# Reshaping an antibody interface against a winged helix-turn-helix protein

The target was a winged helix-turn-helix domain-containing protein from Bacteroidota.

Target sequence: MFTLGPVLFDAKNRKLIINGKTIDLTGTESRVLLIFASSPNKTVERSRLQKEIWEDEGVIVGRSLDMFISKLRKKLEPDPNINIVVIRGKGYRLEVNS

Starting antibody Fv, with each chain numbered sequentially: VH: QVQLLESGAELARPGASVKLSCKASGYTFTDSFIQWVRQRPGQGLEWIGAIDTEIGETRYSQKFKGKATLTADTSSSTASMQLSSLASEDSAVYYCARDDENSIYWGQGTSVTVSS VL: DIQMTQSPSSLSASLGGKVTITCKANQDINKDIAWYQHKPGKGPRLLIYYYGKLFSGISSRFSGSGSGRDYSFSISNLEPEDAATYYCLQAYRFPYTFGGGTKLEIK

Modelled complex:
Amino acid sequence: MFTLGPVLFDAKNRKLIINGKTIDLTGTESRVLLIFASSPNKTVERSRLQKEIWEDEGVIVGRSLDMFISKLRKKLEPDPNINIVVIRGKGYRLEVNS
Amino acid sequence: QVQLLESGAELARPGASVKLSCKASGYTFTDSFIQWVRQRPGQGLEWIGAIDTEIGETRYSQKFKGKATLTADTSSSTASMQLSSLASEDSAVYYCARDDENSIYWGQGTSVTVSS
Amino acid sequence: DIQMTQSPSSLSASLGGKVTITCKANQDINKDIAWYQHKPGKGPRLLIYYYGKLFSGISSRFSGSGSGRDYSFSISNLEPEDAATYYCLQAYRFPYTFGGGTKLEIK
């Protein structure tokens, strides 16, 4: 269980609890978010996300990292204090404002 | 088993529109990423665009912006592509593919012929 | 857009032989490349994804490798059913892009 400000992320059960609602995550969405939740407010390089998700787990080529970032942003949207921001030329950062 | 059922062949005149459909039988349409590809006679495969059926987000190749419009209807498990302002160069076989992170399923293709 | 330069455009090979096809991207695609087989009258068939991973049910006669901008795909122990057109596809960034294709004939 991760606490991201007022948001709870249950990585084992692939759920977000945000604004009193439970939102389901896919296995891949949960794994991507877990990498971010383990390093909040730090840059996660695109190559690290690709390696840990595709090389180790084998996500089908019809899906790109940018797709999963878009899905996570949409699911986190109800809380304006949590954002996945682009770090140009490097990757992404999960920003958690208290 | 998941199968894709594509709409039948289309004959159209220049300037018309057609709507191609791609229906997934069996399962969880909302976990699907639907892609569209074409092959013109004597040419290679061209990627047209994709739709994320959970969030409704679409992506297009620049060549097909304004030409193709992708939609999805979760109640009927159907993805659709509308091709507008048809020209002879739009004569091709059009494919859809469904991707659910674990597998990918391709349709057998829908022929579109545009002739005056 | 990412451009994929595939070569050769066609080739001919003997049963039991081996062929290698290459794709070069105009920028780093971080191994996010797939290889497809396409035969007339059928949908494309995924063989290899993420540069070298075999898709479920695909023969280990198909293989892929590469990094950065440079990628290779090989078929060993060629069989008559391998006659087809083969395409690379980058899925690193939208819009996805195919290579120009390689028509393989078995003689």

All structures and binding effects described here were predicted by computer, not measured in a laboratory.

## The light-chain tyrosines

The first mutant changed light Tyr49 to His in the framework and light Tyr50 to Met in CDR-L2. Predicted affinity was lower. Light Tyr49 had lain along the target loop from Gly58 to Val61, whereas histidine reached only Val61. Methionine kept target Trp54 but traded Glu55 for Val61. The broad tyrosine rings probably covered this surface better.

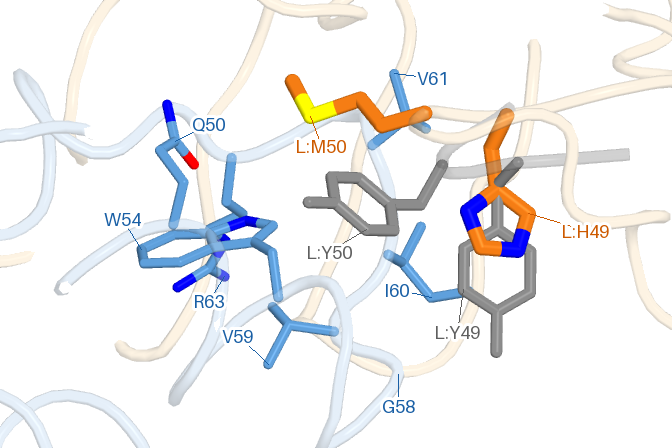
Light Tyr49 to His and Tyr50 to Met near target Trp54 and Gly58 to Val61, with old side chains gray, new ones orange and target residues blue. Each close-up shows one of several predicted models, with close polar atoms joined by dashes; the discussion ignores those that don't recur across predictions.

Changing light Tyr96 to Leu in CDR-L3 left predicted affinity about the same. Hydrogen bonds to the backbone of target Gly62 and Ser64 disappeared, while light Tyr92, Arg93 and Phe94 gained contacts that may have compensated. The substitution was not kept.

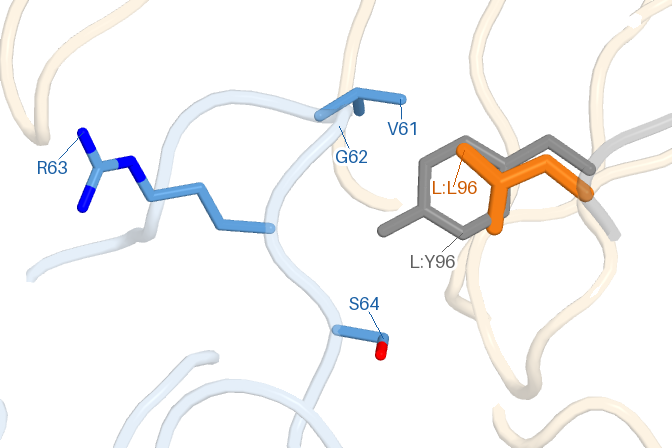
Light Tyr96 to Leu beside target Val61 to Ser64.

Light Lys31 to Val in CDR-L1, together with light Tyr50 to Leu, gave a poorer predicted binder. The lysine had only grazed target Glu55, and valine found no lasting partner. Leucine held target Trp54 but exchanged Glu55 for Gly58, so withdrawal from Glu55 was a plausible cost.

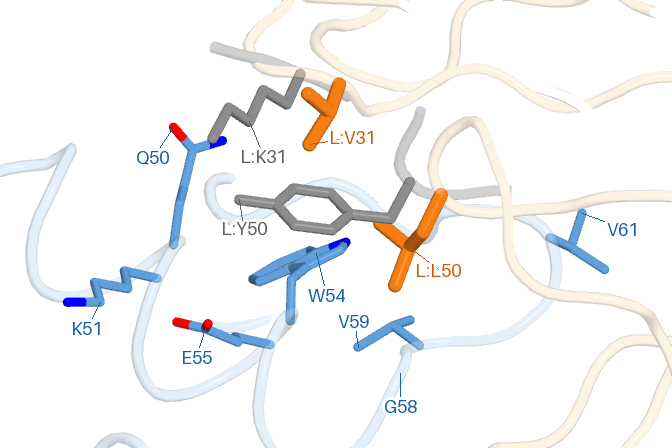
Light Lys31 to Val and Tyr50 to Leu near target Trp54, Glu55 and Gly58.

## CDR-H2 and target Lys71

With heavy Asp52 to Ser, the antibody underperformed in silico. The aspartate had formed a salt bridge with Lys71 on a target helix, while the short, neutral serine merely brushed target Met67. The bridge between heavy Glu101 and target Arg63 also vanished, suggesting that lost charge pairing was responsible.

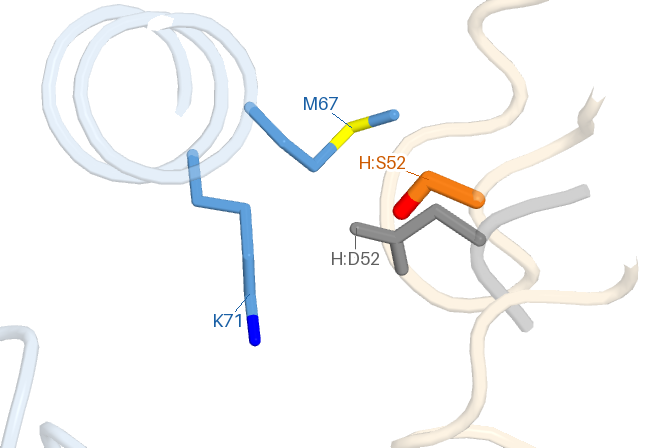
Heavy Asp52 to Ser beside target Met67 and Lys71.

## The surface around target Trp54

The next mutant combined light Asp32 to Leu in CDR-L1 with light Phe55 to Leu in CDR-L2. The modelled interface improved. Where the aspartate had made only glancing contacts, light Leu32 settled against Gln50 and Trp54 on a target helix, and a nonpolar side chain plausibly suited the tryptophan ring better. Light Leu55 gave up the contact with target Ile60, while light Asn30 and Lys53 gained hydrogen bonds to target Gln50 and the Trp54 backbone, respectively. Neither substitution was tested alone, and both entered the parent sequence, the base for later mutants.

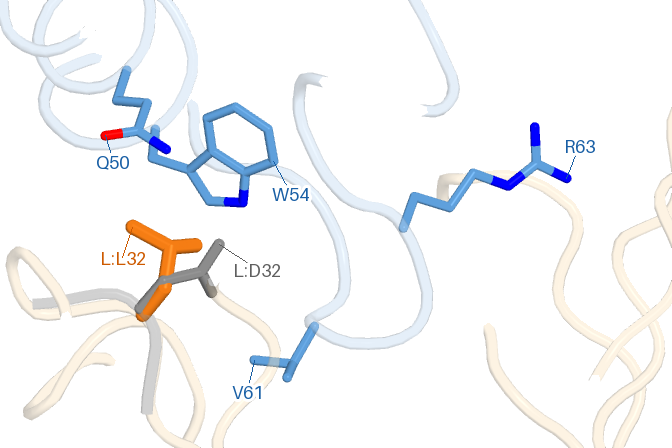
Light Asp32 to Leu near target Gln50, Trp54, Val61 and Arg63.

Light Tyr49 to Asn with light Tyr50 to Leu made predicted affinity far lower. Asparagine gained a hydrogen bond to the target Val61 backbone but lost Val59, and leucine lost the hydrogen bond that light Tyr50 now made to target Glu55. Light Leu32 also slipped off target Trp54. Again, smaller side chains seemed unable to replace the two rings.

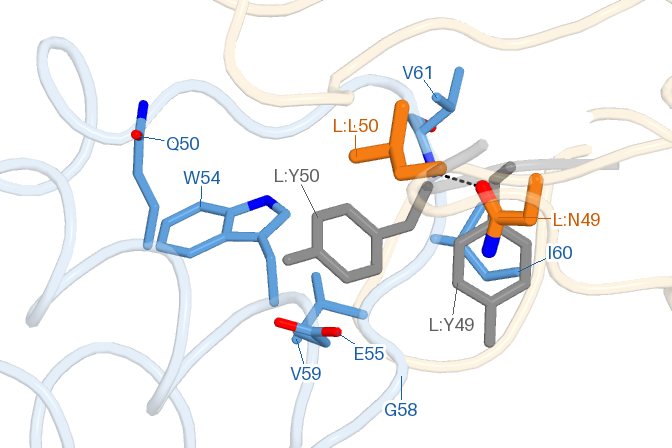
Light Tyr49 to Asn and Tyr50 to Leu near target Trp54, Glu55 and Val59 to Val61.

## The target's Arg63 loop and flanking helices

Heavy Ser32 to Asp in CDR-H1, paired with light Tyr96 to Ser, produced a far poorer predicted binder. In the parent sequence, heavy Ser32 had skimmed target Arg63 and light Tyr96 had bonded to the backbone on either side of it. The mutant could not be placed reliably on the target, leaving its contacts unknown. Since leucine had been tolerated at light position 96, lost bulk or the added charge seemed likelier causes than lost hydrogen bonds alone.

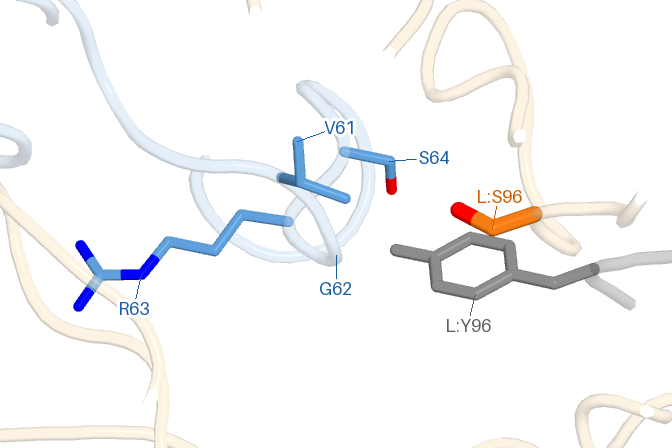
Light Tyr96 to Ser with target Gly62, Arg63 and Ser64.

A mutant carrying heavy Phe33 to Asp in CDR-H1 and heavy Glu101 to Asp in CDR-H3 was expected to be a much weaker binder. The phenylalanine had rested against target Gly62 and Met67, and the glutamate had hydrogen-bonded to target Thr26 and Thr28 while pairing with Arg63. No dependable binding arrangement emerged. Either removing the ring or shortening the acid's reach could have been to blame.

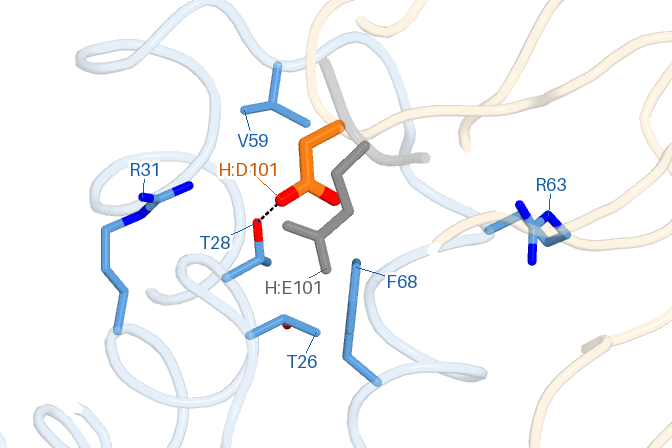
Heavy Glu101 to Asp with target Thr26, Thr28, Arg63 and Phe68.

After light Leu32 to Arg and, in CDR-L3, light Phe94 to Tyr, the modelled interface deteriorated sharply. The leucine had contacted target Gln50 and Trp54, and the phenylalanine target Met67. Both replacements added polarity where nonpolar contact may have mattered, although the complex was too uncertain to confirm this.

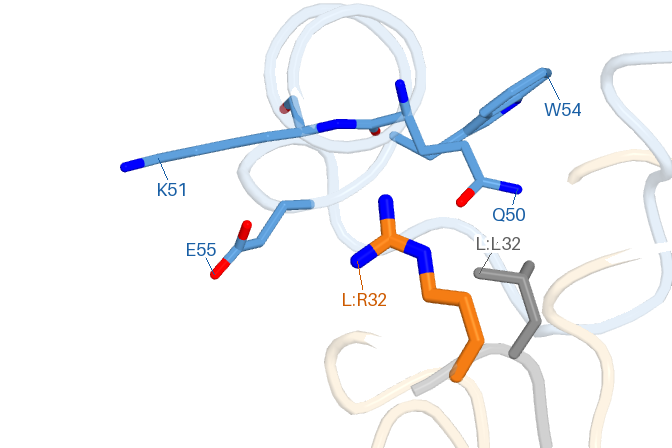
Light Leu32 to Arg with target Gln50, Lys51, Trp54 and Glu55.

Heavy Asp99 to Pro in CDR-H3 plus light Tyr92 to Leu in CDR-L3 underperformed badly in silico. The aspartate had held target Arg63 through a salt bridge and a backbone hydrogen bond, and the tyrosine had leaned on target Arg46 and Gln50. Proline has neither a charge nor a backbone NH, which may have hurt, but no trustworthy structure showed the new contacts.

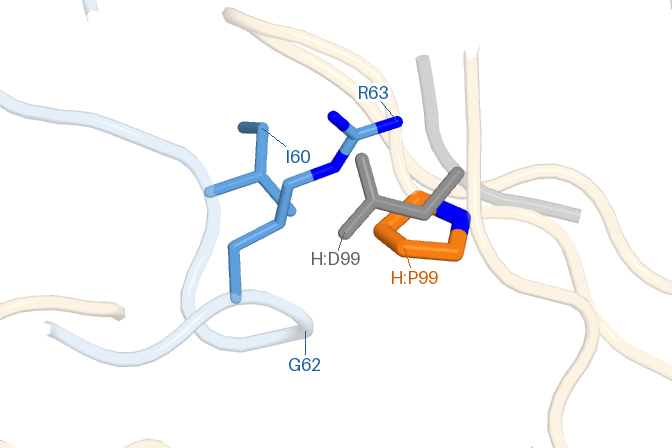
Heavy Asp99 to Pro, overlaid on the parent's pose, with target Ile60, Gly62 and Arg63.

A single CDR-L3 substitution, light Ala91 to Asp, outperformed the parent sequence in silico. Alanine had sat against target Val61, whereas aspartate made only faint contact with Arg63 and Ser64. An acid near that arginine might have been electrostatically favorable, but no salt bridge appeared and the contacts did not explain the gain. Light Asp91 was carried forward.

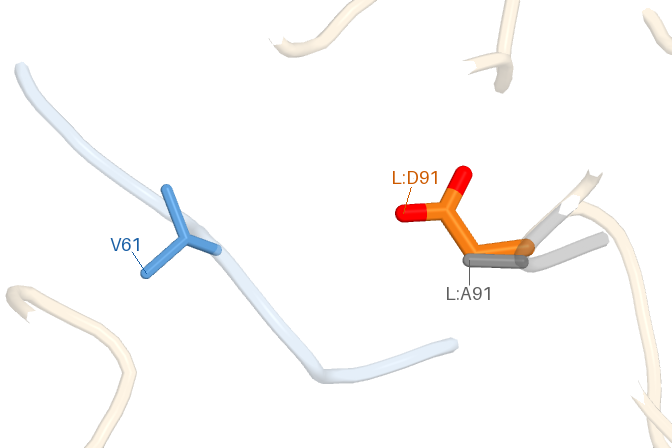
Light Ala91 to Asp beside target Val61.

Heavy Glu57 to His in CDR-H2 and heavy Asp99 to Ser together lowered predicted affinity. Histidine lost the hydrogen bond to target Ser70. Serine preserved the backbone hydrogen bond to target Arg63 but not the salt bridge, and a new bridge from heavy Asp31 to that arginine apparently did not cover the losses.

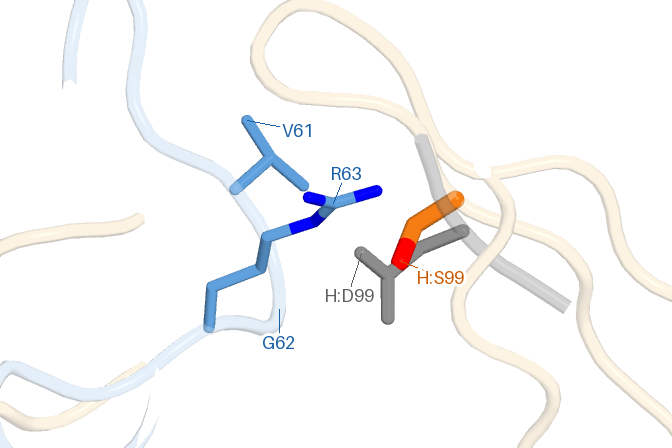
Heavy Asp99 to Ser beside target Val61, Gly62 and Arg63.

## The target helix from Arg46 to Gln50

Light Asn30 to Ile in CDR-L1, with light Arg93 to Gln in CDR-L3, yielded a much poorer predicted binder. Isoleucine still touched target Ser47 but could not reproduce the asparagine's hydrogen bonds to the Ser47 backbone and Gln50. Glutamine removed a positive charge close to target Arg46, yet also lost most of the contact with it. Those losses seemingly outweighed any relief from repulsion.

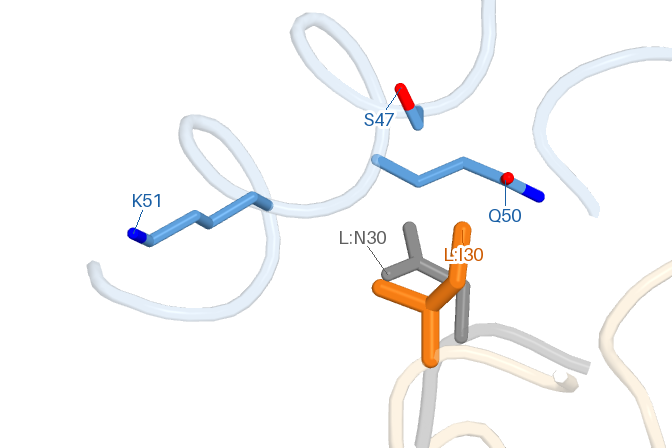
Light Asn30 to Ile beside target Ser47, Gln50 and Lys51.

On its own, light Tyr92 to Arg was expected to give a far weaker binder. The tyrosine had covered target Arg46 and Gln50, with a backbone hydrogen bond to Arg46, while the mutant's position on the target remained unresolved. Repulsion between arginines was possible, but a need for the aromatic ring would also fit the earlier mutant with leucine here.

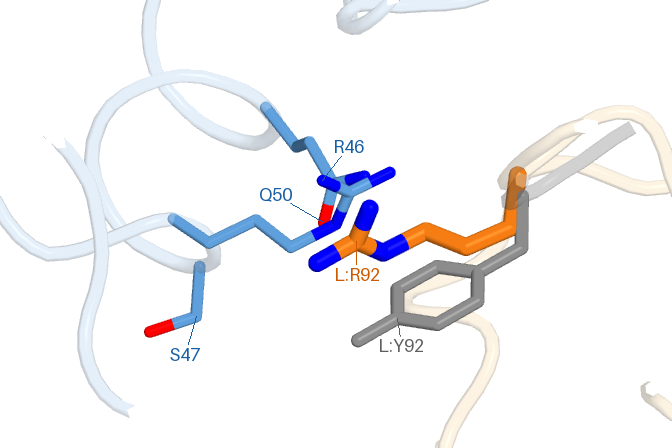
Light Tyr92 to Arg, overlaid on the parent's pose, with target Arg46, Ser47 and Gln50.

## Aromatic contacts at target Gly62 and Trp54

When heavy Phe33 to Leu was combined with light Asp91 to His, the modelled interface deteriorated. Phenylalanine had spanned target Gly62, Arg63 and Met67, and leucine retained only Met67. Histidine gained contact with target Gly62 and a hydrogen bond to the Arg63 backbone. The missing phenyl ring, the missing negative charge or both may have outweighed those additions.

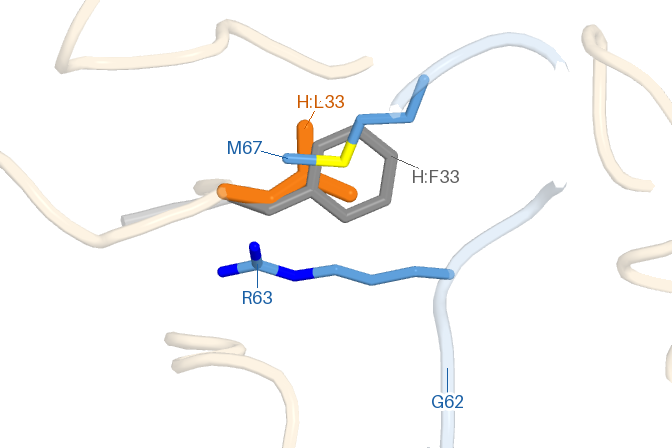
Heavy Phe33 to Leu beside target Gly62, Arg63 and Met67.

With light Tyr50 to Trp, predicted affinity was much lower. The larger ring kept target Trp54 and Glu55 and even reached Lys51, but the hydrogen bond to Glu55 was gone, as was the one from light Tyr96 to the target Gly62 backbone. This suggested that tyrosine's shape and hydroxyl mattered more than sheer size.

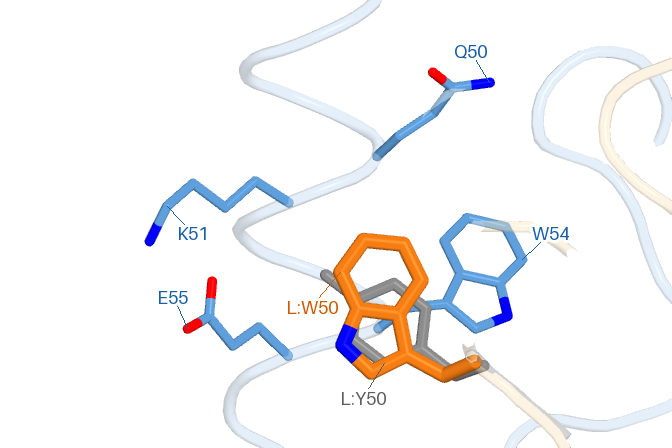
Light Tyr50 to Trp beside target Lys51, Trp54 and Glu55.

## The interface as a whole

The best design carried light Asp32 to Leu, light Phe55 to Leu and light Ala91 to Asp. It was a far better predicted binder than the starting antibody, with a confidently modelled interface.

Final sequence: VH: QVQLLESGAELARPGASVKLSCKASGYTFTDSFIQWVRQRPGQGLEWIGAIDTEIGETRYSQKFKGKATLTADTSSSTASMQLSSLASEDSAVYYCARDDENSIYWGQGTSVTVSS VL: DIQMTQSPSSLSASLGGKVTITCKANQDINKLIAWYQHKPGKGPRLLIYYYGKLLSGISSRFSGSGSGRDYSFSISNLEPEDAATYYCLQDYRFPYTFGGGTKLEIK

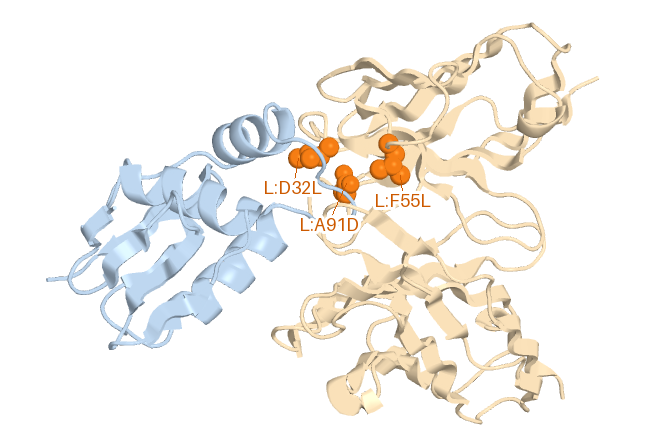
The final complex, with the target pale blue, the binder pale orange and side chains that differ from the start as orange spheres.

On the heavy chain, the predictions favored acids facing the target's positive charges: Asp52 at target Lys71 and, on evidence from paired substitutions, Asp99 and Glu101 around target Arg63. Paired substitutions also supported an aromatic heavy Phe33 over target Gly62 and Met67, and a hydrogen-bonding heavy Glu57 at target Ser70.

On the light chain, they favored tyrosine at position 50 against target Trp54 and Glu55, at 92 against target Arg46 and Gln50, and probably at 49 along target Val59 to Val61. Aspartate was preferred at light position 91. A nonpolar light Leu32 by target Trp54 and a polar light Asn30 by target Gln50 also looked useful, though neither was isolated, and light position 96 tolerated leucine in the starting design.

The predictions argued against swapping light Tyr50 for smaller or larger hydrophobic residues, removing acids near target Arg63 and Lys71, or introducing arginine at light position 92 and possibly 32.